The target was a response regulator from a Bacteroidota bacterium, possibly just one domain of it: MKIMIVDDNAGMREMIRDIACRTSDEVVECSDGGTAVTEFGRFRPDTVLMDIEMKGMDGFTAAGHITNIDPAARIIFVTSHNTSAFRTKAKLLHVTGFVCKDRLSDLLTLLERTPSSTPSSEEERS

The starting binder was a nanobody (VHH): QVQLQESGGGLVQAGGSLRLSCAASGSISSNDIMGWYRQAPGKEREFVAAILSGGVTVYADSVKGRFTISRDNAKNTVYLQMNSLKPEDTAVYYCAVFDLSKYYKRYWGQGTQVTVSS

Here is the predicted structure of the unmutated complex.
């Protein structure tokens, strides 16, 4: 999977990468919304993990620009603030998901990267 | 404001087992992420395992099925059970706490040496 991680905090970008990304993923990191918009056109990620509160261009504005470039873009907000106002604005942008930084395990579900296996790990036939 | 002390490292034969412990002191929340990283000589530090809020565990691909992370919230201690050890697992192992407060600081222990002989 091609994943873009956008957050102005380097430690947070590293944590997201450690938890949510596989070795087989191609990952690009951006520290601001403006760079994310520019890199989106060049990189064409399958999923954008986007912080909302950033200096300069915020995540809502960046998501709007990315959606104009590609209306099918998959954007998941990853934010420290879970307010009803933020969730309402995310819904209006029709983003793929909204994850709080204090519950990063929700990101695993949205990326279909469950932490435990089920009986479906049986050997395939044919 | 967080201090981390690792223990349980040592020398072990390939195929053997070790259990690492990391006692944390200071301001720690049950919502903070605790984990293990390792650094082999001449290589960059790499992620090994983490335990998230609610007990959700994540492992690097290289250790899945061999290593198990667990946490005792009452003791503020995280453990790493390492089974089926390989020479490639030889490294200094670092405990880490990722503080989910403002600025998302990560705190590191001093490390414990694990050496796996072939």
């Amino acid at each position: 999977m091609k994943i873009m991680i956008v957050d102005d905090n380097a430690g947070m970008r590293e944590m997201i990468r450690d938890i949510a990304c596989r070795t087989s993923d191609e990952v690009v990191e951006c520290s601001d919304g403006g760079t994310a918009v520019t890199e989106f056109g060049r990189f064409r990620p399958d999923t954008v993990l986007m912080d909302i509160e950033m200096k300069g261009m915020d995540g809502f504005t960046a998501a709007g620009h990315i959606t104009n470039i590609d209306p099918a873009a998959r954007i998941i907000f990853v934010t420290s603030h879970n307010t009803s106002a933020f969730r309402t604005k995310a819904k209006l942008l029709h983003v793929t998901g909204f994850v709080c930084k204090d519950r990063l395990s929700d990101l695993l579900t949205l990326l279909e990267r469950t932490p435990s296996s089920t009986p479906s790990s049986e050997e395939e036939r044919s | 404001q967080v201090q981390l002390q690792e223990s349980g490292g040592g020398l072990v034969q390939a195929g053997g087992s070790l259990r690492l412990s990391c006692a944390a002191s200071g301001s720690i929340s049950s919502n903070d992420i605790m984990g293990w990283y390792r650094q082999a000589p001449g290589k960059e530090r790499e992620f090994v395992a983490a335990i998230l809020s609610g007990g959700v565990t994540v492992y690097a691909d290289s250790v899945k099925g061999r290593f198990t992370i667990s946490r005792d919230n009452a003791k503020n201690t995280v453990y790493l059970q390492m089974n089926s050890l390989k020479p490639e697992d030889t490294a200094v192992y670092y405990c880490a706490v990722f503080d989910l407060s403002k600025y998302y600081k990560r705190y590191w222990g001093q490390g414990t040496q694990v050496t796996v002989s072939s």

Residues are numbered sequentially along each chain, without an antibody numbering scheme. Every structure and every effect on binding described here was computed, and none was measured.

The site on the target combined a helical stretch carrying Gly11, Met12, Glu14, Met15, Asp18 and Ile19 with a second patch running from Lys101 to Leu108. The nanobody's CDR1 and CDR3 lay against the helix, with CDR3 also reaching target Asn9, Ser80, Lys101 and Asp102. CDR2 covered target Ile19, Leu104 and Ser105, while framework residues met target Asp18 and Thr23. This starting binder was the first working design, the one to which mutations were added and against which each variant was judged.

The first variant carried S53D in CDR2, and our calculations indicated that it favored complex formation. Binder Ser53 had only grazed target Asp102. Asp53 rested against target Arg103 and hydrogen-bonded to the backbone of target Leu104 and Ser105, as well as to the Ser105 side chain, although binder Leu52 lost contact with target Leu104. A carboxylate is well suited to accepting hydrogen bonds from exposed backbone amides, which may have contributed. S53D entered the working design.

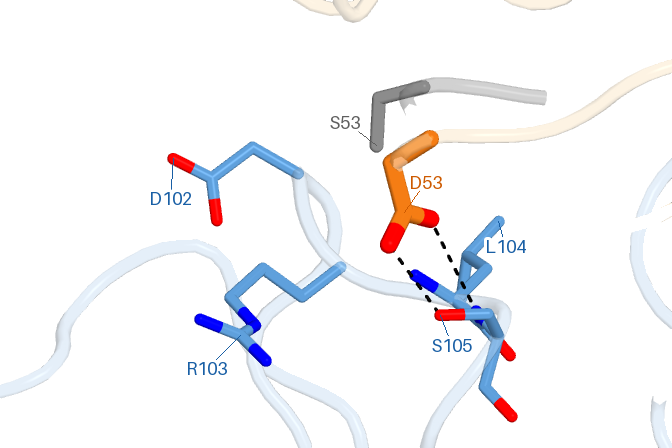
S53D beside target Asp102, Arg103, Leu104 and Ser105, with the old side chain in gray, the new one in orange and target residues in blue. The close-ups each come from a single predicted structure, whose polar contacts are dashed; only those that persist from model to model count as bonds in the text.

With Y103L in CDR3, the binder was expected to hold the target about as avidly as the working design did. Binder Tyr103 had made a backbone hydrogen bond to target Asn9, whereas Leu103 hardly reached that residue. Neither the bond nor the aromatic ring appeared to matter much, and the working design stayed as it was.

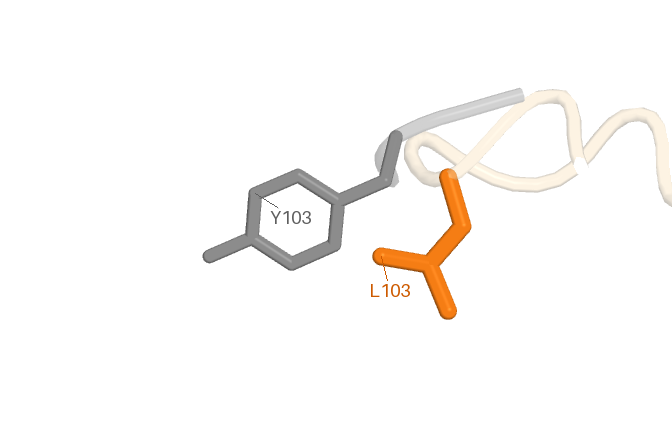
Y103L, with no target residue near enough to be drawn.

Relative to the working design, I33V/S101R/R106F seemed to favor complex formation in the model. In CDR1, Val33 lay against target Met15 just as Ile33 had, and binder position 101 in CDR3 had no steady contact as either serine or arginine. The conspicuous change was at CDR3 position 106, where arginine had formed salt bridges with target Glu14 and Asp18 and phenylalanine now lay across target Gly11, Glu14 and Met15. A glycine leaves an open patch on a helix that a flat ring can cover. Nearby, binder Leu100 gained contact with target Met12 and Leu104, while binder Tyr104 gave up target Met12 and gained a backbone hydrogen bond to target Asn9. This variant alone could not apportion the credit, and all three mutations were carried forward.

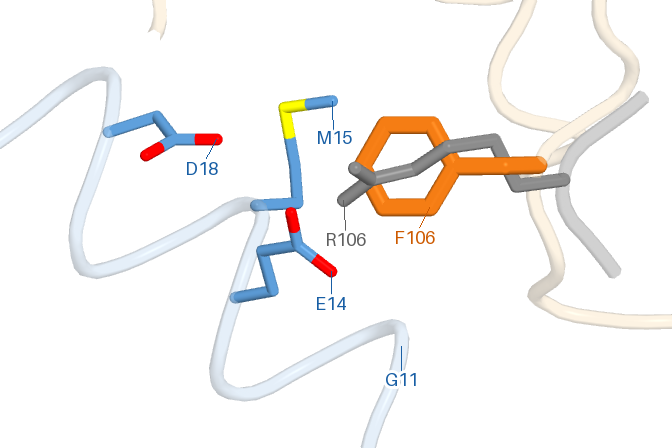
R106F with target Gly11, Glu14, Met15 and Asp18.

Following L52Y/F98Y/F106R, the binder was predicted to bind far more weakly. No reliable arrangement of the complex emerged, so only the old contacts could be examined. Binder Leu52 in CDR2 had nestled against target Ile19, Ser105 and Leu108, binder Phe98 in CDR3 against target Gly11, Met12 and Met15, and binder Phe106 against the same helix. Extra bulk and polar groups may have been hard to fit into these largely nonpolar contacts, but no single mutation could be blamed. The variant was discarded.

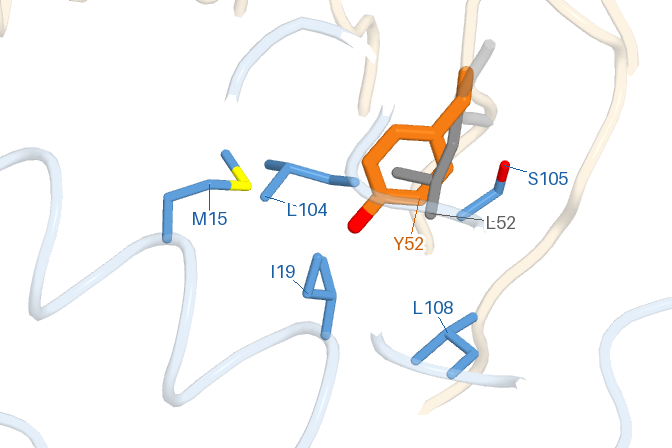
L52Y laid onto the earlier design's pose, near target Met15, Ile19, Leu104, Ser105 and Leu108.

Swapped into the working design, L52R/Y104T/F106L severely impaired predicted binding. The complex again could not be placed with confidence. Arginine would have brought a charge to the hydrophobic spot that binder Leu52 occupied. The other mutations removed the ring of binder Tyr104, which had leaned on target Lys101, and the ring of binder Phe106. Burying a charge is costly and offered one plausible explanation, though the effects could not be separated. None of these mutations was kept.

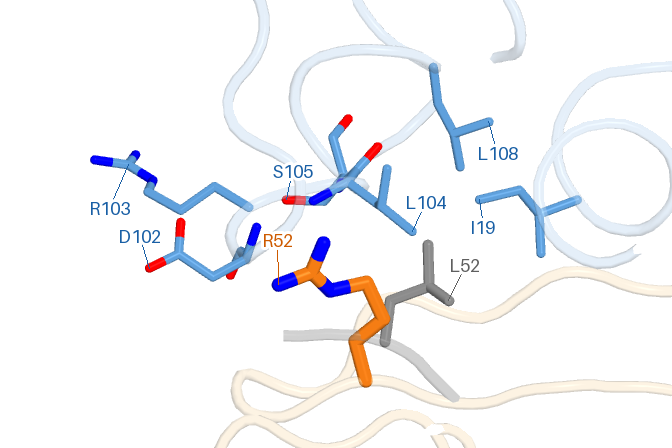
L52R laid onto the earlier design's pose, near target Ile19, Asp102, Arg103, Leu104, Ser105 and Leu108.

The binder was next modified by V56P/Y103N/Y104F, and its computed affinity fell. In CDR2, Pro56 preserved the valine's contact with target Ser105 and added one with target Pro115. Binder Asn103 only brushed target Asn9, as the tyrosine had by this stage. Binder Phe104 kept the backbone hydrogen bond to target Asn9 but no longer leaned on target Lys101. That loss or proline's restriction of the backbone might have been responsible, but these small contact changes did not settle the matter. The working design was unchanged.

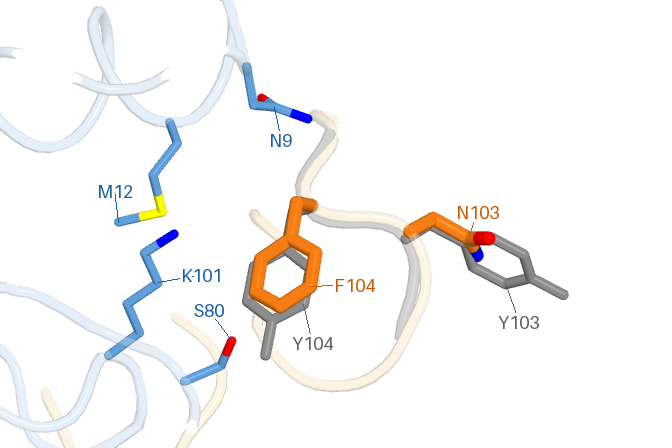
Y104F and Y103N with target Asn9, Met12, Ser80 and Lys101.

Our calculations indicated that V33I/D53S/F106R strongly disfavored complex formation. These mutations restored three starting residues. Binder Ile33 still met target Met15, but Ser53 lacked the aspartate's hydrogen bonds, and Arg106 exchanged the ring's packing for salt bridges with target Glu14 and Asp18. Binder Arg45 lost its own salt bridge to target Glu14, and binder Leu100 came away from target Met12 and Leu104, while binder Tyr104 regained target Met12. The variant was rejected, and it suggested that Arg101, the only remaining difference from the start, could not sustain the earlier gains alone.

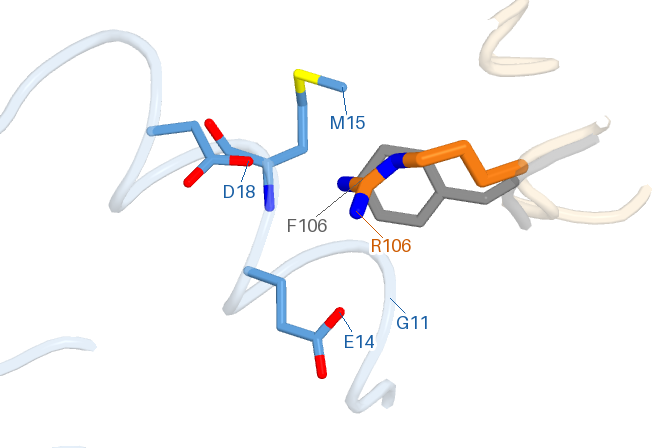
F106R with target Gly11, Glu14, Met15 and Asp18.

The binder with D53G was expected to bind about as avidly as the working design. Gly53 scarcely touched target Ser105, the aspartate's hydrogen bonds and its contact with target Arg103 disappeared, and binder Leu100 picked up a contact with target Asp102. Those hydrogen bonds were therefore apparently dispensable. Glycine's backbone freedom may have compensated, but the contacts did not explain why aspartate had beaten serine and yet only tied with glycine. Asp53 was retained.

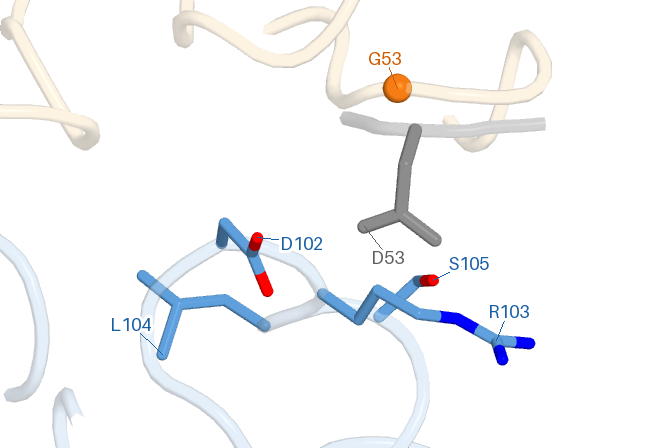
D53G with target Asp102, Arg103, Leu104 and Ser105.

In the model, Y104Q seemed to leave complex formation essentially unaffected. Binder Gln104 kept the backbone hydrogen bond to target Asn9, which required no particular side chain, and replaced the tyrosine's packing on target Lys101 with a hydrogen bond to target Ser80. At this polar edge of the site, one interaction could apparently substitute for the other. Tyr104 stayed in the working design.

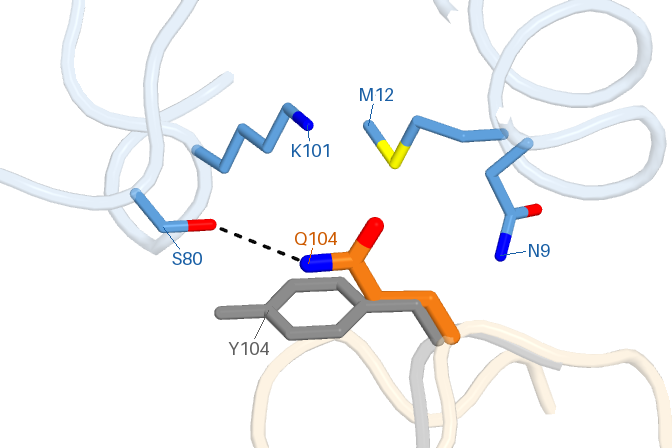
Y104Q with target Asn9, Met12, Ser80 and Lys101.

Following F106R on its own, the binder was predicted to bind more weakly. Binder Arg106 formed salt bridges with target Glu14 and Asp18 and a hydrogen bond to the backbone of target Gly11, but the ring's packing on target Gly11, Glu14 and Met15 was gone. Binder Leu52 gained contact with target Leu104, while binder Arg45 lost its salt bridge to target Glu14 and binder Tyr104 its hydrogen bond to target Asn9. Exposed salt bridges often yield little because water competes for the charges, and here the arginine may also have displaced an existing partner of Glu14. This variant isolated the advantage of Phe106, which was kept.

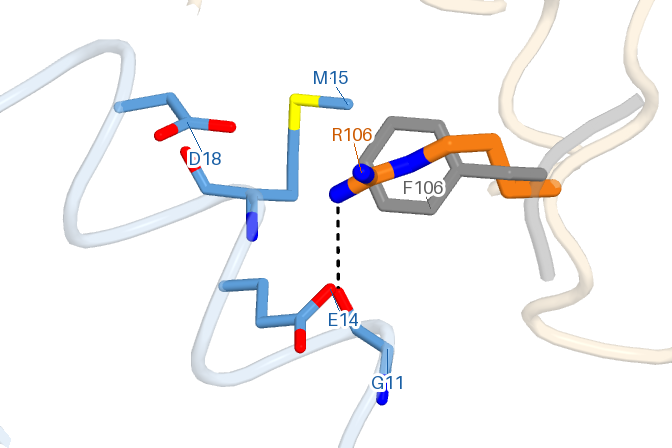
F106R as a single mutation, with target Gly11, Glu14, Met15 and Asp18.

Introduced into the working design, L52F/F98H/L100H greatly impaired modelled binding. No trustworthy complex was obtained. Phenylalanine enlarged the binder side chain facing target Ile19, Ser105 and Leu108. The histidines put polar rings where binder Phe98 had covered target Gly11, Met12 and Met15 and where binder Leu100 had touched target Met12 and Leu104. Crowding or poorly satisfied polar groups could each have contributed, and the variant was dropped.

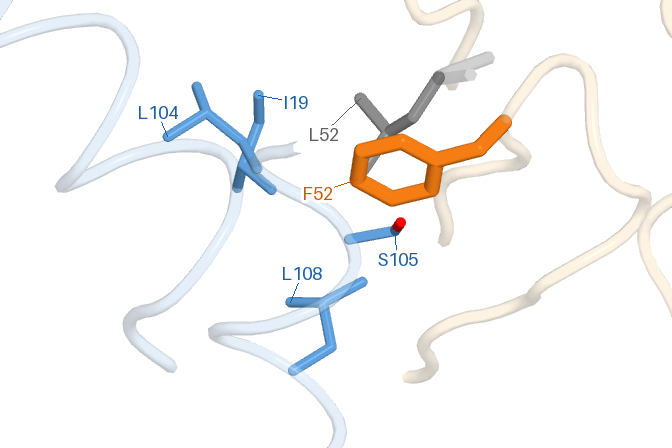
L52F laid onto the earlier design's pose, near target Ile19, Leu104, Ser105 and Leu108.

The binder was then altered by L100T in CDR3, and its predicted affinity rose. Binder Thr100 gave up the leucine's contacts with target Met12 and Leu104 and settled against target Asp102, while binder Leu52 regained target Leu104. A small, partly polar side chain may have suited the neighboring aspartate and left more room for Leu52. Removing hydrophobic contacts was thus not always costly. L100T joined the working design.

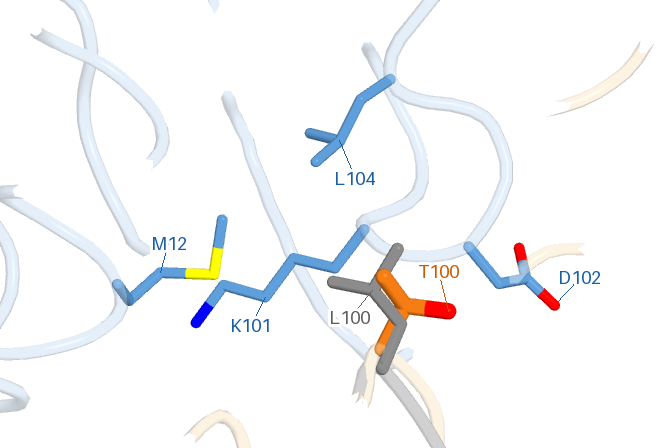
L100T with target Met12, Lys101, Asp102 and Leu104.

Our calculations indicated that Y103D was roughly neutral toward complex formation. Binder Asp103, like the tyrosine, made only glancing contact with target Asn9, and binder Tyr104 lost its backbone hydrogen bond to that residue without evident cost. Position 103 had now tolerated both leucine and aspartate, as expected of a side chain largely outside the interface. The mutation was not adopted.

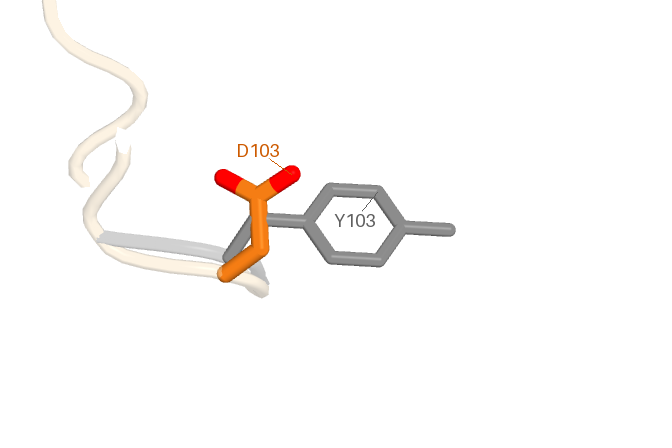
Y103D, with no target residue close enough to be shown.

The binder with V58N in CDR2 was expected to bind less avidly than the working design. Binder Asn58 still touched target Ile19, as the valine had, and even added a hydrogen bond to its backbone. That bond probably failed to repay the cost of stripping water from an amide and placing it against a hydrophobic side chain. Val58 was retained.

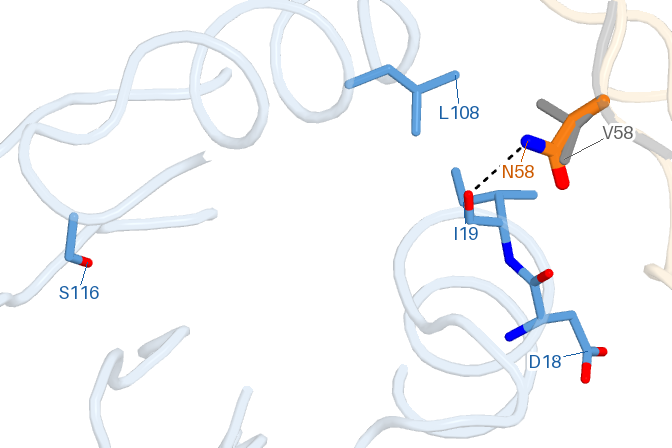
V58N with target Asp18, Ile19, Leu108 and Ser116.

Relative to the working design, A50Y/L52W/T57Y, all in CDR2, was predicted to disfavor complex formation strongly. Binder Ala50 had hardly reached target Ile19, whereas Tyr50 pressed on target Met15, Asp18 and Ile19 and hydrogen-bonded to Asp18. Binder Trp52 kept the leucine's partners. Binder Thr57 had skimmed target Pro115 and Ser116, whereas Tyr57 lay against target Pro115 and Ser117 and hydrogen-bonded to the latter. Binder Tyr104 also regained target Met12. However, binder Tyr37 lost its packing on target Asp18, and binder Asp53 lost its contact with target Arg103 and its bond to the target Leu104 backbone. The large rings may together have disturbed the fit despite their new contacts, and the variant was set aside.

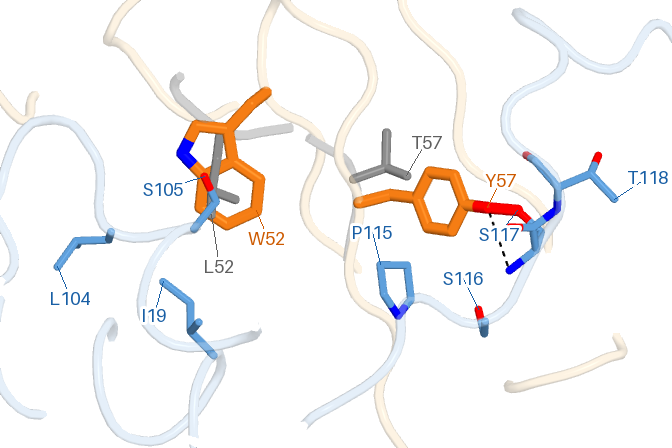
L52W and T57Y with target Ile19, Leu104, Ser105, Pro115, Ser116, Ser117 and Thr118.

The best design overall carried I33V/S53D/L100T/S101R/R106F. It had a confidently modelled interface and was predicted to bind far better than the start: QVQLQESGGGLVQAGGSLRLSCAASGSISSNDVMGWYRQAPGKEREFVAAILDGGVTVYADSVKGRFTISRDNAKNTVYLQMNSLKPEDTAVYYCAVFDTRKYYKFYWGQGTQVTVSS

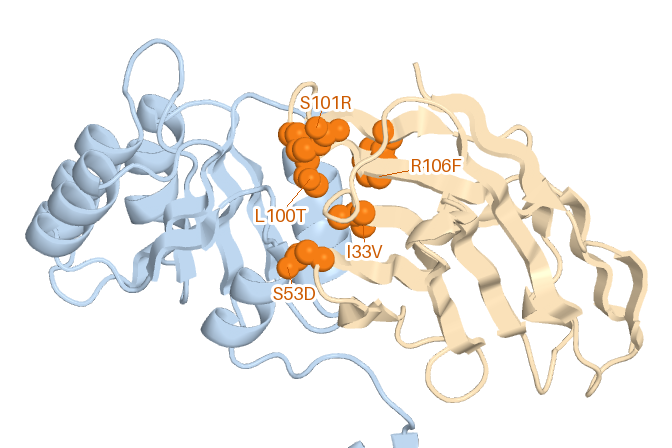
The whole final complex, with the target in pale blue, the binder in pale orange and side chains that differ from the start as orange spheres.

Taken together, the predictions favored a binder that covered the target helix with nonpolar side chains: Phe98 and Phe106 over the patch around target Gly11 and Met15, Val33 on target Met15, and Leu52 and Val58 on target Ile19. Phenylalanine over arginine at binder position 106 and valine over asparagine at 58 were supported by single mutations. Leu52 and Phe98 were changed only in combinations, all of which fared far worse, so keeping them was the cautious reading. Binder Tyr37 and Phe47 against target Asp18, and binder Asp61 bonded to target Thr23, supplied framework contacts that no mutation tested directly.

Along the target stretch from Asp102 to Ser105, the predictions favored small or polar partners: threonine at binder position 100, and aspartate or glycine at 53. Binder position 103 was permissive, and 104 accepted tyrosine or glutamine. They argued against crowding CDR2 with large rings, and against trading nonpolar packing on the helix for salt bridges or hydrogen bonds.